# Tuning a minibinder against a small secreted protein

The target is a small secreted protein from leotiomyceta.

Target sequence: MHFSLSSSTALAASALLATAVNAAHIKVNYYSDGGCSNYMKSIYPSTDWTCYDYSWTGQNSVGIAECTFPNGVCYCDFYTHGSCSGASIGKSLSYGGSDPGWCASNWGHGFESMRCGVIHDP

Starting binder sequence: DPIEELRREIERLAADSGLPLARRIANAARSAMGQSRSGTMPADLARRVLEDFRDHILDSLARQ

In silico complex, binder last:
């Protein structure tokens, strides 16, 4: 019975620590009510203004829940039509950290698509 | 350039207000201009972003 001799496995665990420090992200929460209270689901959209077309429904309000970019402002824009077309009917803006962004409500228009980006210092 | 004029308006509002949030917004507006000029941010979105920044400062001033 030998507990102290196998030290070779410790090296593999050390290699994984560097990958746990991941890139910053935007987390967006969706709500079933019109006032960002009754949580429904979250997504982690791209942060390069790439458009996301919803394949699901039931959302009546939305807001940024997390903006973890150092010195970054997170901005999400919400649209009446797919492919980020039509009128922008809401936005959520977060100035960093886990501070909640603005709540956007879809009174009478609906959200069909959205896009997010990060406004960094150069 | 109407977008640059808007960025300058944001800077003036922030400087006049003395609000820490307005300074943060003015810094973000400068960076948004850089992203728009480099093509990283869609140009049509850049105007809306700056308009929202200006409106946020104005709303903050109205609540003082």
């Amino acid at each position: 019975m030998h507990f102290s001799l196998s030290s070779s496995t410790a090296l593999a665990a050390s290699a994984l620590l560097a990958t746990a420090v991941n890139a910053a992200h935007i987390k967006v929460n969706y709500y079933s009510d019109g006032g960002c209270s009754n949580y429904m689901k979250s997504i982690y959209p791209s942060t390069d203004w790439t458009c996301y077309d919803y394949s699901w429904t039931g959302q009546n309000s939305v807001g940024i829940a997390e903006c973890t970019f150092p010195n970054g402002v997170c901005y999400c824009d919400f649209y009446t039509h797919g492919s980020c077309s039509g009128a922008s009917i809401g936005k959520s803006l977060s100035y960093g950290g886990s501070d909640p962004g603005w709540c956007a409500s879809n009174w009478g228009h609906g959200f069909e698509s959205m896009r997010c980006g990060v406004i960094h210092d150069p | 350039d109407p977008i640059e004029e808007l960025r300058r308006e944001i800077e003036r509002l922030a400087a006049d207000s003395g609000l820490p949030l307005a300074r943060r917004i003015a810094n973000a507006a400068r960076s948004a201009m850089g992203q728009s000029r480099s093509g990283t941010m869609p140009a049509d979105l850049a105007r809306r972003v700056l308009e929202d920044f200006r409106d946020h400062i104005l709303d903050s001033l109205a609540r003082q």

Every structure and effect on binding described here is computed rather than measured.

## Trial 1: S31V

Binding to the target under S31V is predicted to be preserved. In the binder's second helix, Ser31 hydrogen-bonds to the backbone of target His120. Valine lacks the necessary hydroxyl and instead rests against target Ile119, His120 and Asp121. The new packing may offset the lost bond. The starting design remains the current lead.

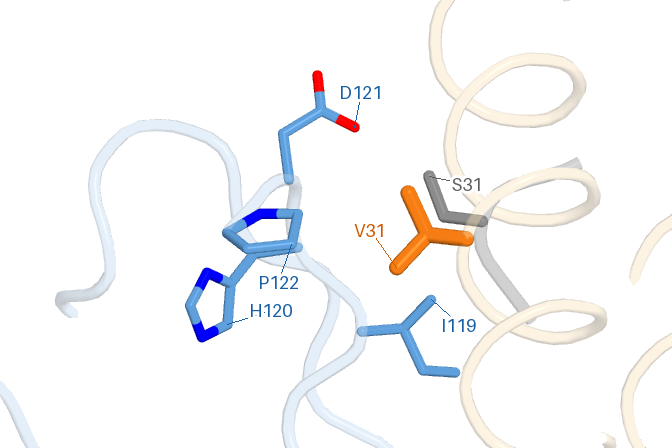
S31V, with the old side chain in gray, the new one in orange, and target Ile119, His120, Asp121 and Pro122 in blue. Here and below, any dashes link polar atoms that lie close in one sampled model; the description keeps to bonds found in a majority of the models.

## Trial 2: D44N, R48A and D52E

Relative to the current lead, the variant with D44N, R48A and D52E is predicted to bind worse. In the binder's third helix, Asp44, Arg48 and Asp52 form salt bridges with target Arg115, Asp77 and Lys91, respectively. All of these disappear, even though glutamate keeps its negative charge, as do hydrogen bonds to target Tyr75 and Tyr79. Lost polar pairing may explain the decline, but no single replacement can be blamed. The set is discarded.

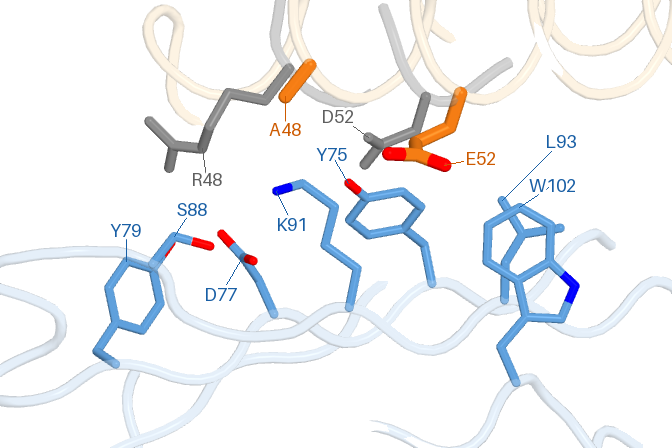
D52E and R48A near target Tyr75, Asp77, Tyr79 and Lys91.

## Trial 3: M41L, D44E and L45H

The prediction for M41L, D44E and L45H together is much poorer binding. Binder Met41, in a loop, and Leu45, in the third helix, both lie against target Trp49, while binder Asp44 pairs with target Arg115. Polar histidine may suit the tryptophan surface badly, but the variant cannot be placed reliably on the target, so the cause is unresolved. None is kept.

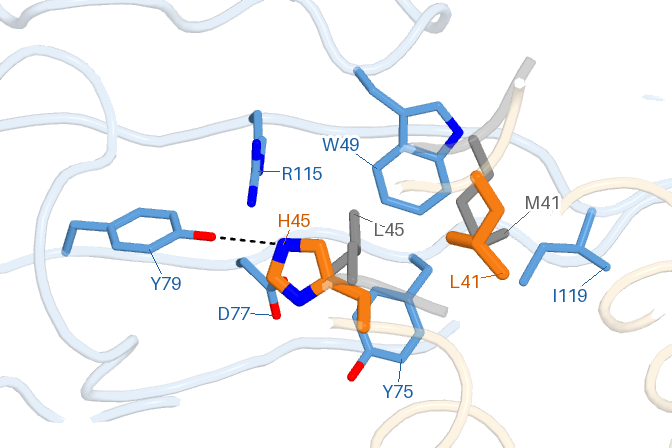
L45H and M41L with target Trp49, Asp77, Arg115 and Ile119.

## Trial 4: L45F

L45F is estimated to diminish binding. Phenylalanine meets target Trp49 and Asp77 just as leucine does, so the contacts alone do not explain the loss. One possibility is that the rigid ring is too bulky for the site. Leucine stays in the current lead.

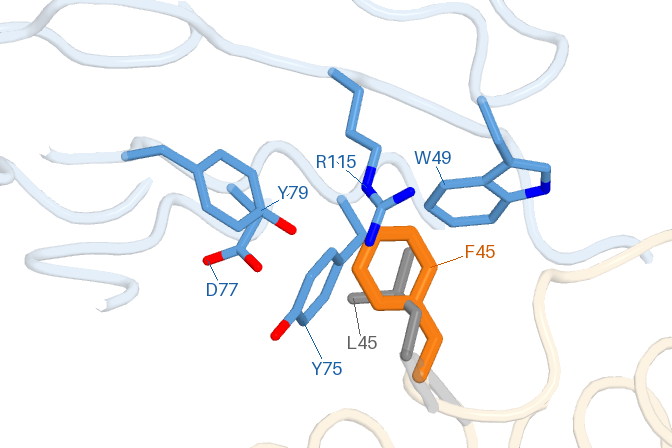
L45F beside target Trp49, Tyr75 and Asp77.

## Trial 5: R24Y

Once R24Y is made, the modelled interaction is about as strong as in the current lead. Binder Arg24, in the second helix, hydrogen-bonds to the backbone of target Gly72 and Tyr95. Tyrosine bonds to the backbone of target Asn71 and Gly72 and leans on target Val73 and Tyr95. Either long side chain with a polar tip seems adequate in this setting, and arginine is retained.

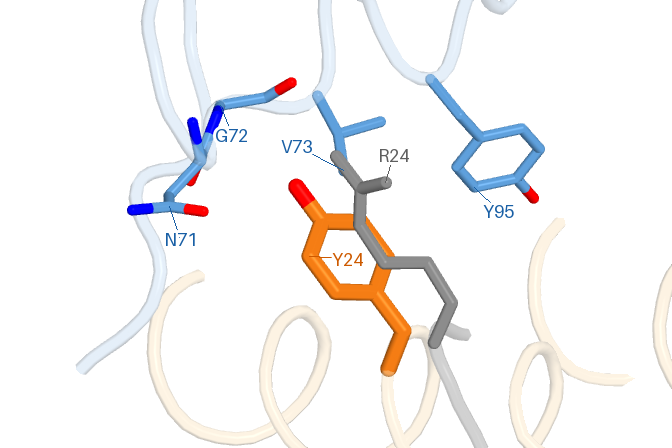
R24Y with target Asn71, Gly72, Val73 and Tyr95.

## Trial 6: S31V, A32V and Q35M

One would expect the variant with S31V, A32V and Q35M to bind far more weakly than the current lead. Binder Ser31 and Gln35 hydrogen-bond to the backbone of a target strand at His120 and Val118, while binder Ala32 grazes target Ile119. The variant yields no dependable bound structure. Since S31V alone is tolerated, crowding at position 32 or the joint loss of the polar side chains may be responsible. The set is dropped.

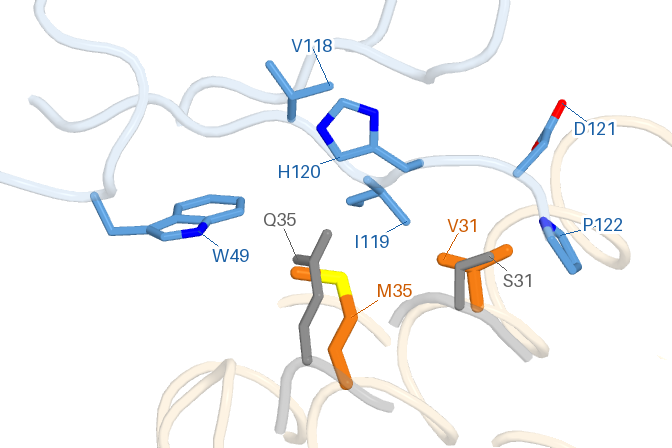
S31V and Q35M alongside target Val118, Ile119 and His120.

## Trial 7: A28L

Binding to the target under A28L is predicted to be greatly improved. Ala28, in the binder's second helix, scarcely reaches target Val73 and Ile119. Leucine settles against both and against target Asp121, apparently filling a hydrophobic gap. Binder Val49 also gains contact with target Ile119, while binder Arg24 loses its bond to target Gly72. The A28L variant becomes the current lead.

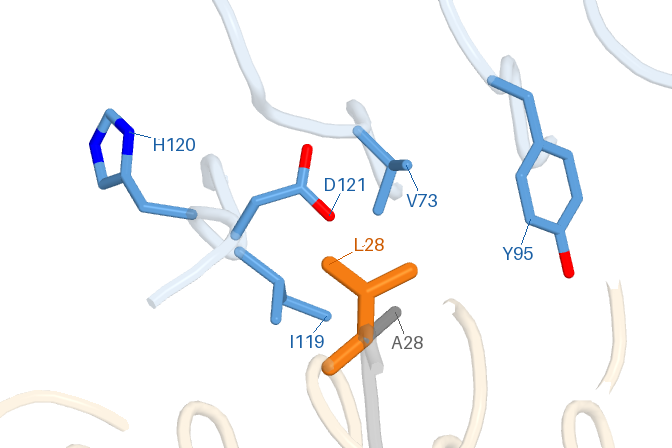
A28L facing target Val73, Ile119 and Asp121.

## Trial 8: R24V

Relative to the current lead, the R24V variant is expected to bind far worse. With Leu28 in place, binder Arg24 forms a salt bridge with target Asp121. Short, uncharged valine makes no lasting contact with the target, and binder Ile25 also comes away from target Tyr95. Taken with the earlier tolerance of tyrosine, this suggests that position 24 needs reach and a polar tip. Arginine stays.

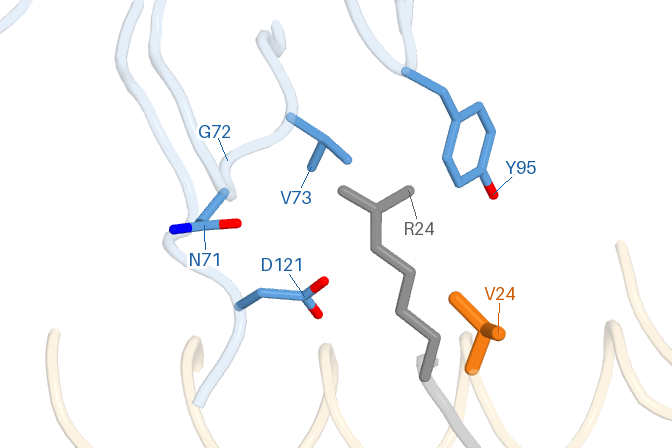
R24V near target Gly72, Tyr95 and Asp121.

## Trial 9: R48S

The prediction for R48S is essentially unaffected binding. Binder Arg48 forms a salt bridge with target Asp77 and a hydrogen bond with target Tyr79, whereas serine only brushes target Tyr75 and Lys91. Arginine also sits near the positive charge of target Arg115, so relief from repulsion may balance the lost bonds. The current lead is unchanged.

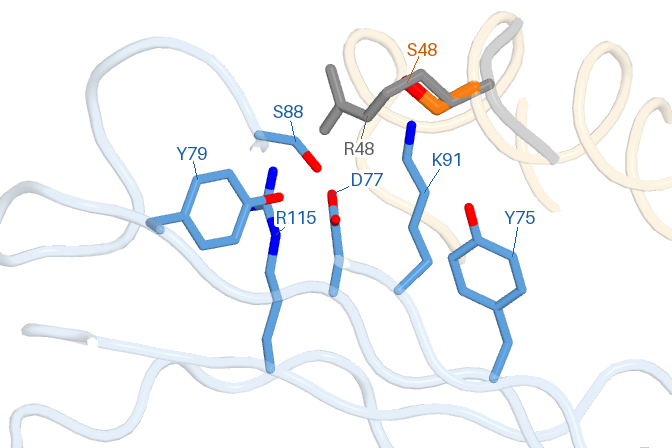
R48S with target Asp77, Tyr79 and Arg115.

## Trial 10: L28Y

L28Y is estimated to diminish binding sharply. Tyrosine keeps leucine's partners, reaches target Gly72, Tyr95 and His120, and hydrogen-bonds to target Asp121. However, binder Arg24 loses its salt bridge to that aspartate, and binder Val49 parts from target Ile119. The large polar ring seems to gain contacts by disturbing its neighbors, and it is not adopted.

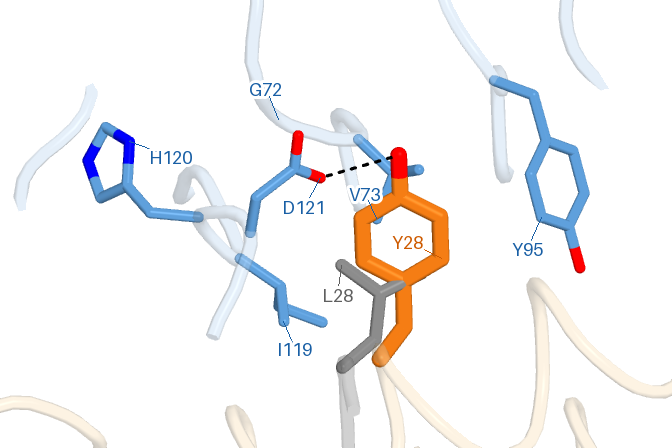
L28Y among target Val73, Tyr95, Ile119 and Asp121.

## Trial 11: L28M

Once L28M is made, the modelled interaction is severely undermined. Methionine touches target Val73, Ile119 and Asp121, as leucine does, and adds target Gly72, so the contacts offer no clear explanation. Branched leucine may fit the site more snugly than a flexible, unbranched chain. Leu28 is kept.

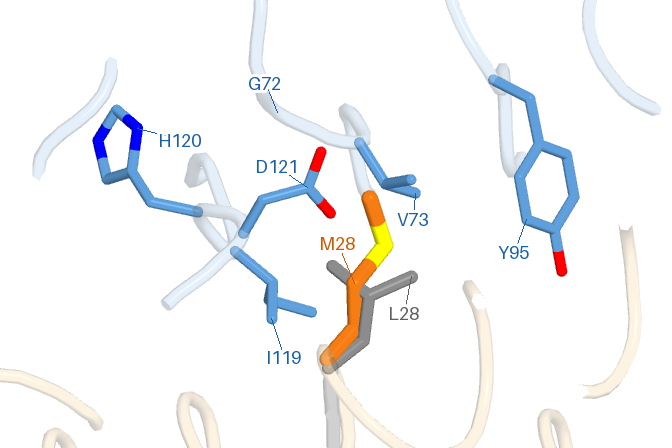
L28M beside target Gly72, Val73, Ile119 and Asp121.

## Trial 12: R24H, N27V and D52Q

One would expect the variant with R24H, N27V and D52Q to bind far more weakly than the current lead. Binder His24 offers target Asp121 a hydrogen bond in place of a salt bridge, while binder Val27 keeps asparagine's contact with target Pro122. Binder Gln52 gives up the salt bridge with target Lys91 and bonds to target Ser92 instead of Tyr75.

Elsewhere, binder Ile25 and His56 lose interactions with target Tyr95, and binder Phe53 leaves target Leu93. The harm may be spread across the interface and cannot be traced to one replacement. None is carried forward.

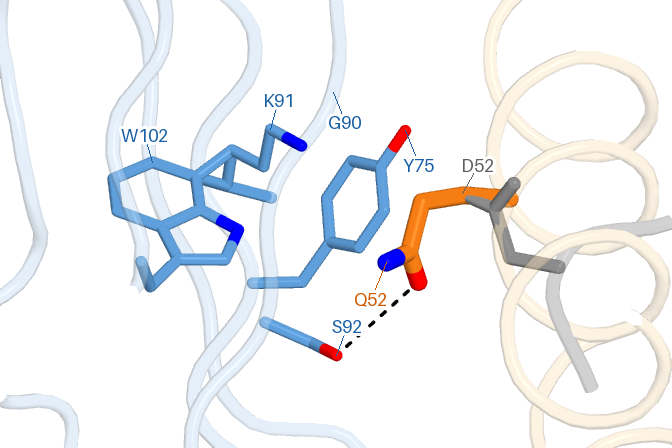
D52Q with target Tyr75, Gly90, Lys91 and Ser92.

## Trial 13: H56F

Binding to the target under H56F is predicted to be impaired. His56, in the binder's third helix, both rests on target Tyr95 and hydrogen-bonds to it. Phenylalanine preserves the ring contact but has no nitrogen to make the bond, which likely accounts for the decline. Histidine is retained.

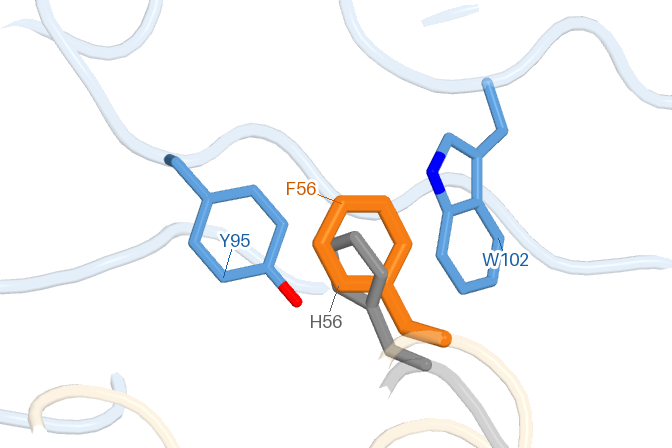
H56F next to target Tyr95 and Trp102.

## Trial 14: A32S

Relative to the current lead, the A32S variant is predicted to bind about the same. Both small side chains only skim target Ile119, so the added hydroxyl appears to contribute little. Binder Gln35 gains a bond to the backbone of target His120, while binder Met41 loses touch with target Ile119. Alanine stays.

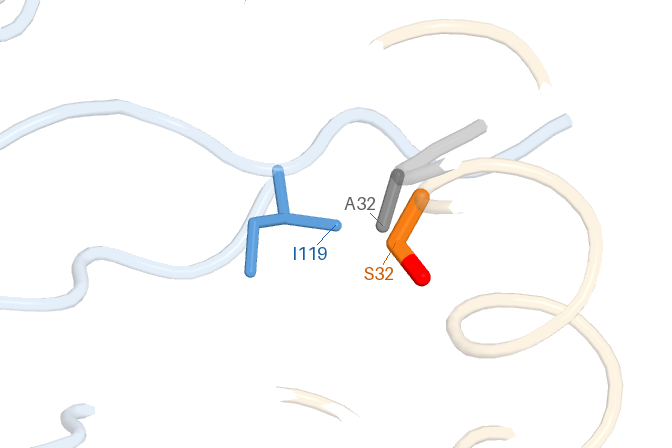
A32S near target Ile119.

## Trial 15: F53G

The prediction for F53G is much poorer binding. Phe53, in the binder's third helix, presses against the hydrophobic target residues Leu93 and Ile119. With glycine, no trustworthy arrangement of the complex emerges. Removing the ring probably leaves a cavity, and glycine may also loosen the helix. The replacement is discarded.

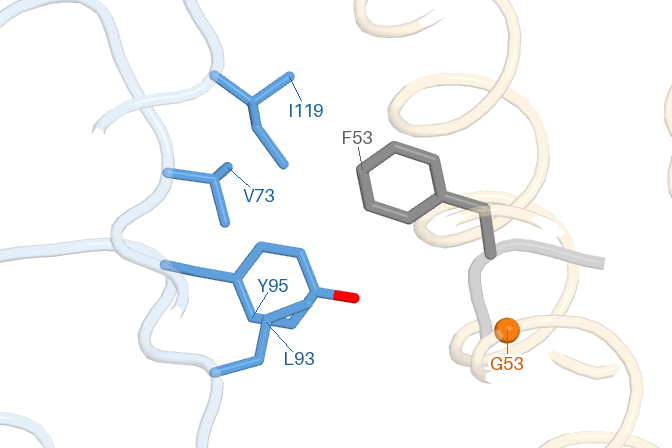
F53G with target Val73, Leu93, Tyr95 and Ile119.

## Trial 16: A26G, Q35M and R48S

Together, A26G, Q35M and R48S are estimated to leave binding about unchanged. Binder position 26 has no persistent target contact with either residue. Binder Met35 trades a bond to the backbone of target Val118 for packing against target Ile119 and His120. Binder Ser48 loses arginine's pairings but hydrogen-bonds to target Tyr75 and Lys91. These exchanges may roughly cancel, and the current lead stands.

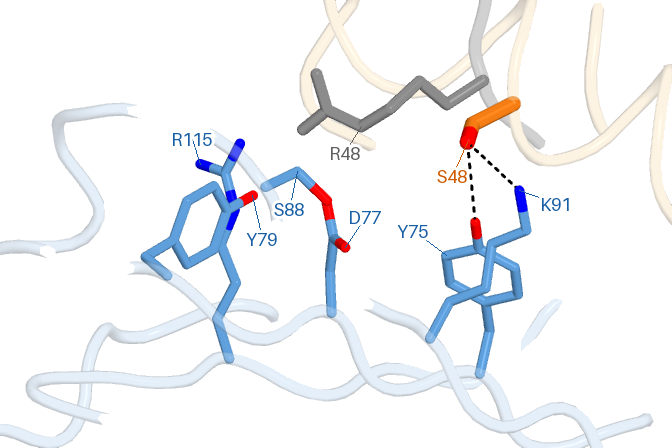
R48S among target Tyr75, Asp77, Tyr79 and Lys91.

## Trial 17: I10V, L45V and S60E

Once I10V, L45V and S60E are made, the modelled interaction is preserved. Binder positions 10 and 60, in the first and third helices, do not steadily engage the target before or after. Binder Val45 stays on target Trp49 and meets target Tyr75 instead of Asp77 and Arg115. Binder Met41 and Phe53 lose contact with target Ile119. A smaller aliphatic residue thus seems acceptable at position 45, but the set is not adopted.

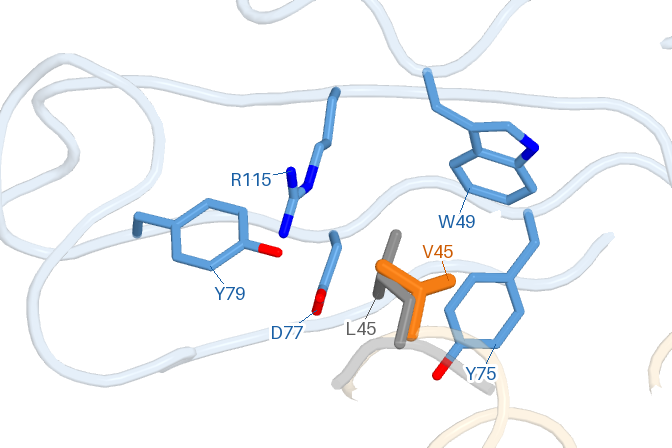
L45V beside target Trp49, Tyr75, Asp77 and Arg115.

## Trial 18: T40A, L45V and D52A

One would expect the variant with T40A, L45V and D52A to bind more tightly than the current lead. Binder loop position 40 remains at the fringe of target Trp49, and binder Val45 nestles against target Trp49, Tyr75 and Arg115. Binder Ala52 gives up the hydrogen bond to target Tyr75 and the salt bridge to target Lys91, yet still touches that lysine and target Trp102. Binder Gln35 gains a bond to the backbone of target His120, and binder Phe53 shifts from target Ile119 to Tyr95.

Smaller side chains may let the third helix seat more comfortably, although no replacement can be credited individually. This variant becomes the current lead.

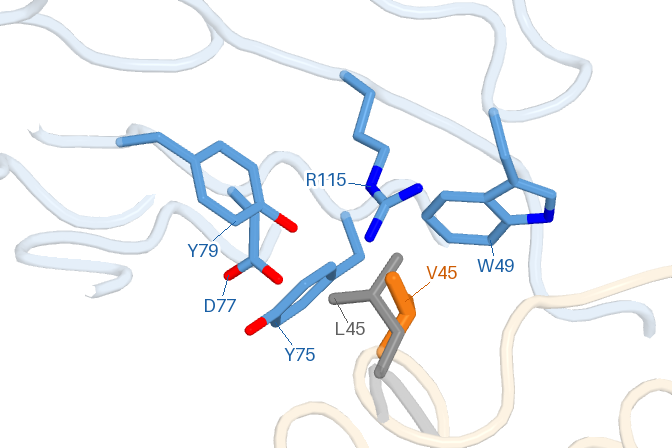
L45V with target Trp49, Tyr75 and Arg115.

## The design with A28L, T40A, L45V and D52A

The best design overall carries A28L, T40A, L45V and D52A and is predicted to bind far better than the starting design.

Final binder sequence: DPIEELRREIERLAADSGLPLARRIANLARSAMGQSRSGAMPADVARRVLEAFRDHILDSLARQ

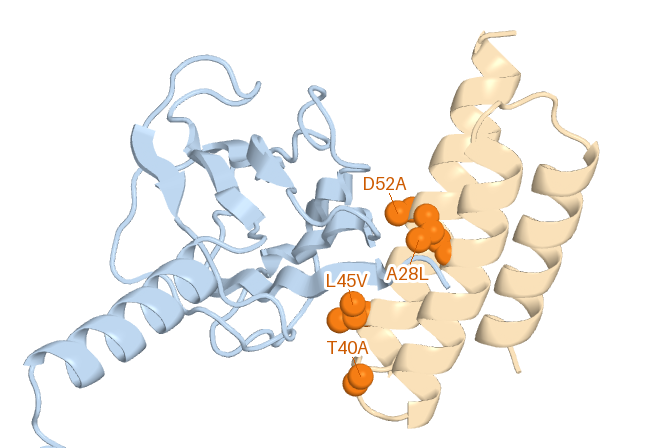
The whole final complex, with the target in pale blue, the binder in pale orange, and the side chains that differ from the start as orange spheres.

## What this target wants from a binder

The predictions most clearly favor leucine at binder position 28, against target Val73 and Ile119. Alanine, methionine and tyrosine are all predicted to fare far worse. Nearby, the predictions favor a large hydrophobic ring at position 53, a hydrogen-bonding histidine at 56 for target Tyr95, and a long, polar-tipped residue at 24, where arginine pairs with target Asp121.

Around target Trp49, the favored design has a modest aliphatic residue at binder position 45. It also keeps binder Met41 and the salt bridge from binder Asp44 to target Arg115, though neither is tested alone. Salt bridges from binder positions 48 and 52 appear dispensable.

The predictions argue against valine at binder position 24, phenylalanine at 45 or 56, glycine at 53, and making 31, 32 and 35 more hydrophobic all at once. Overall, they favor side chains that fit their sites over those that simply touch more of the target.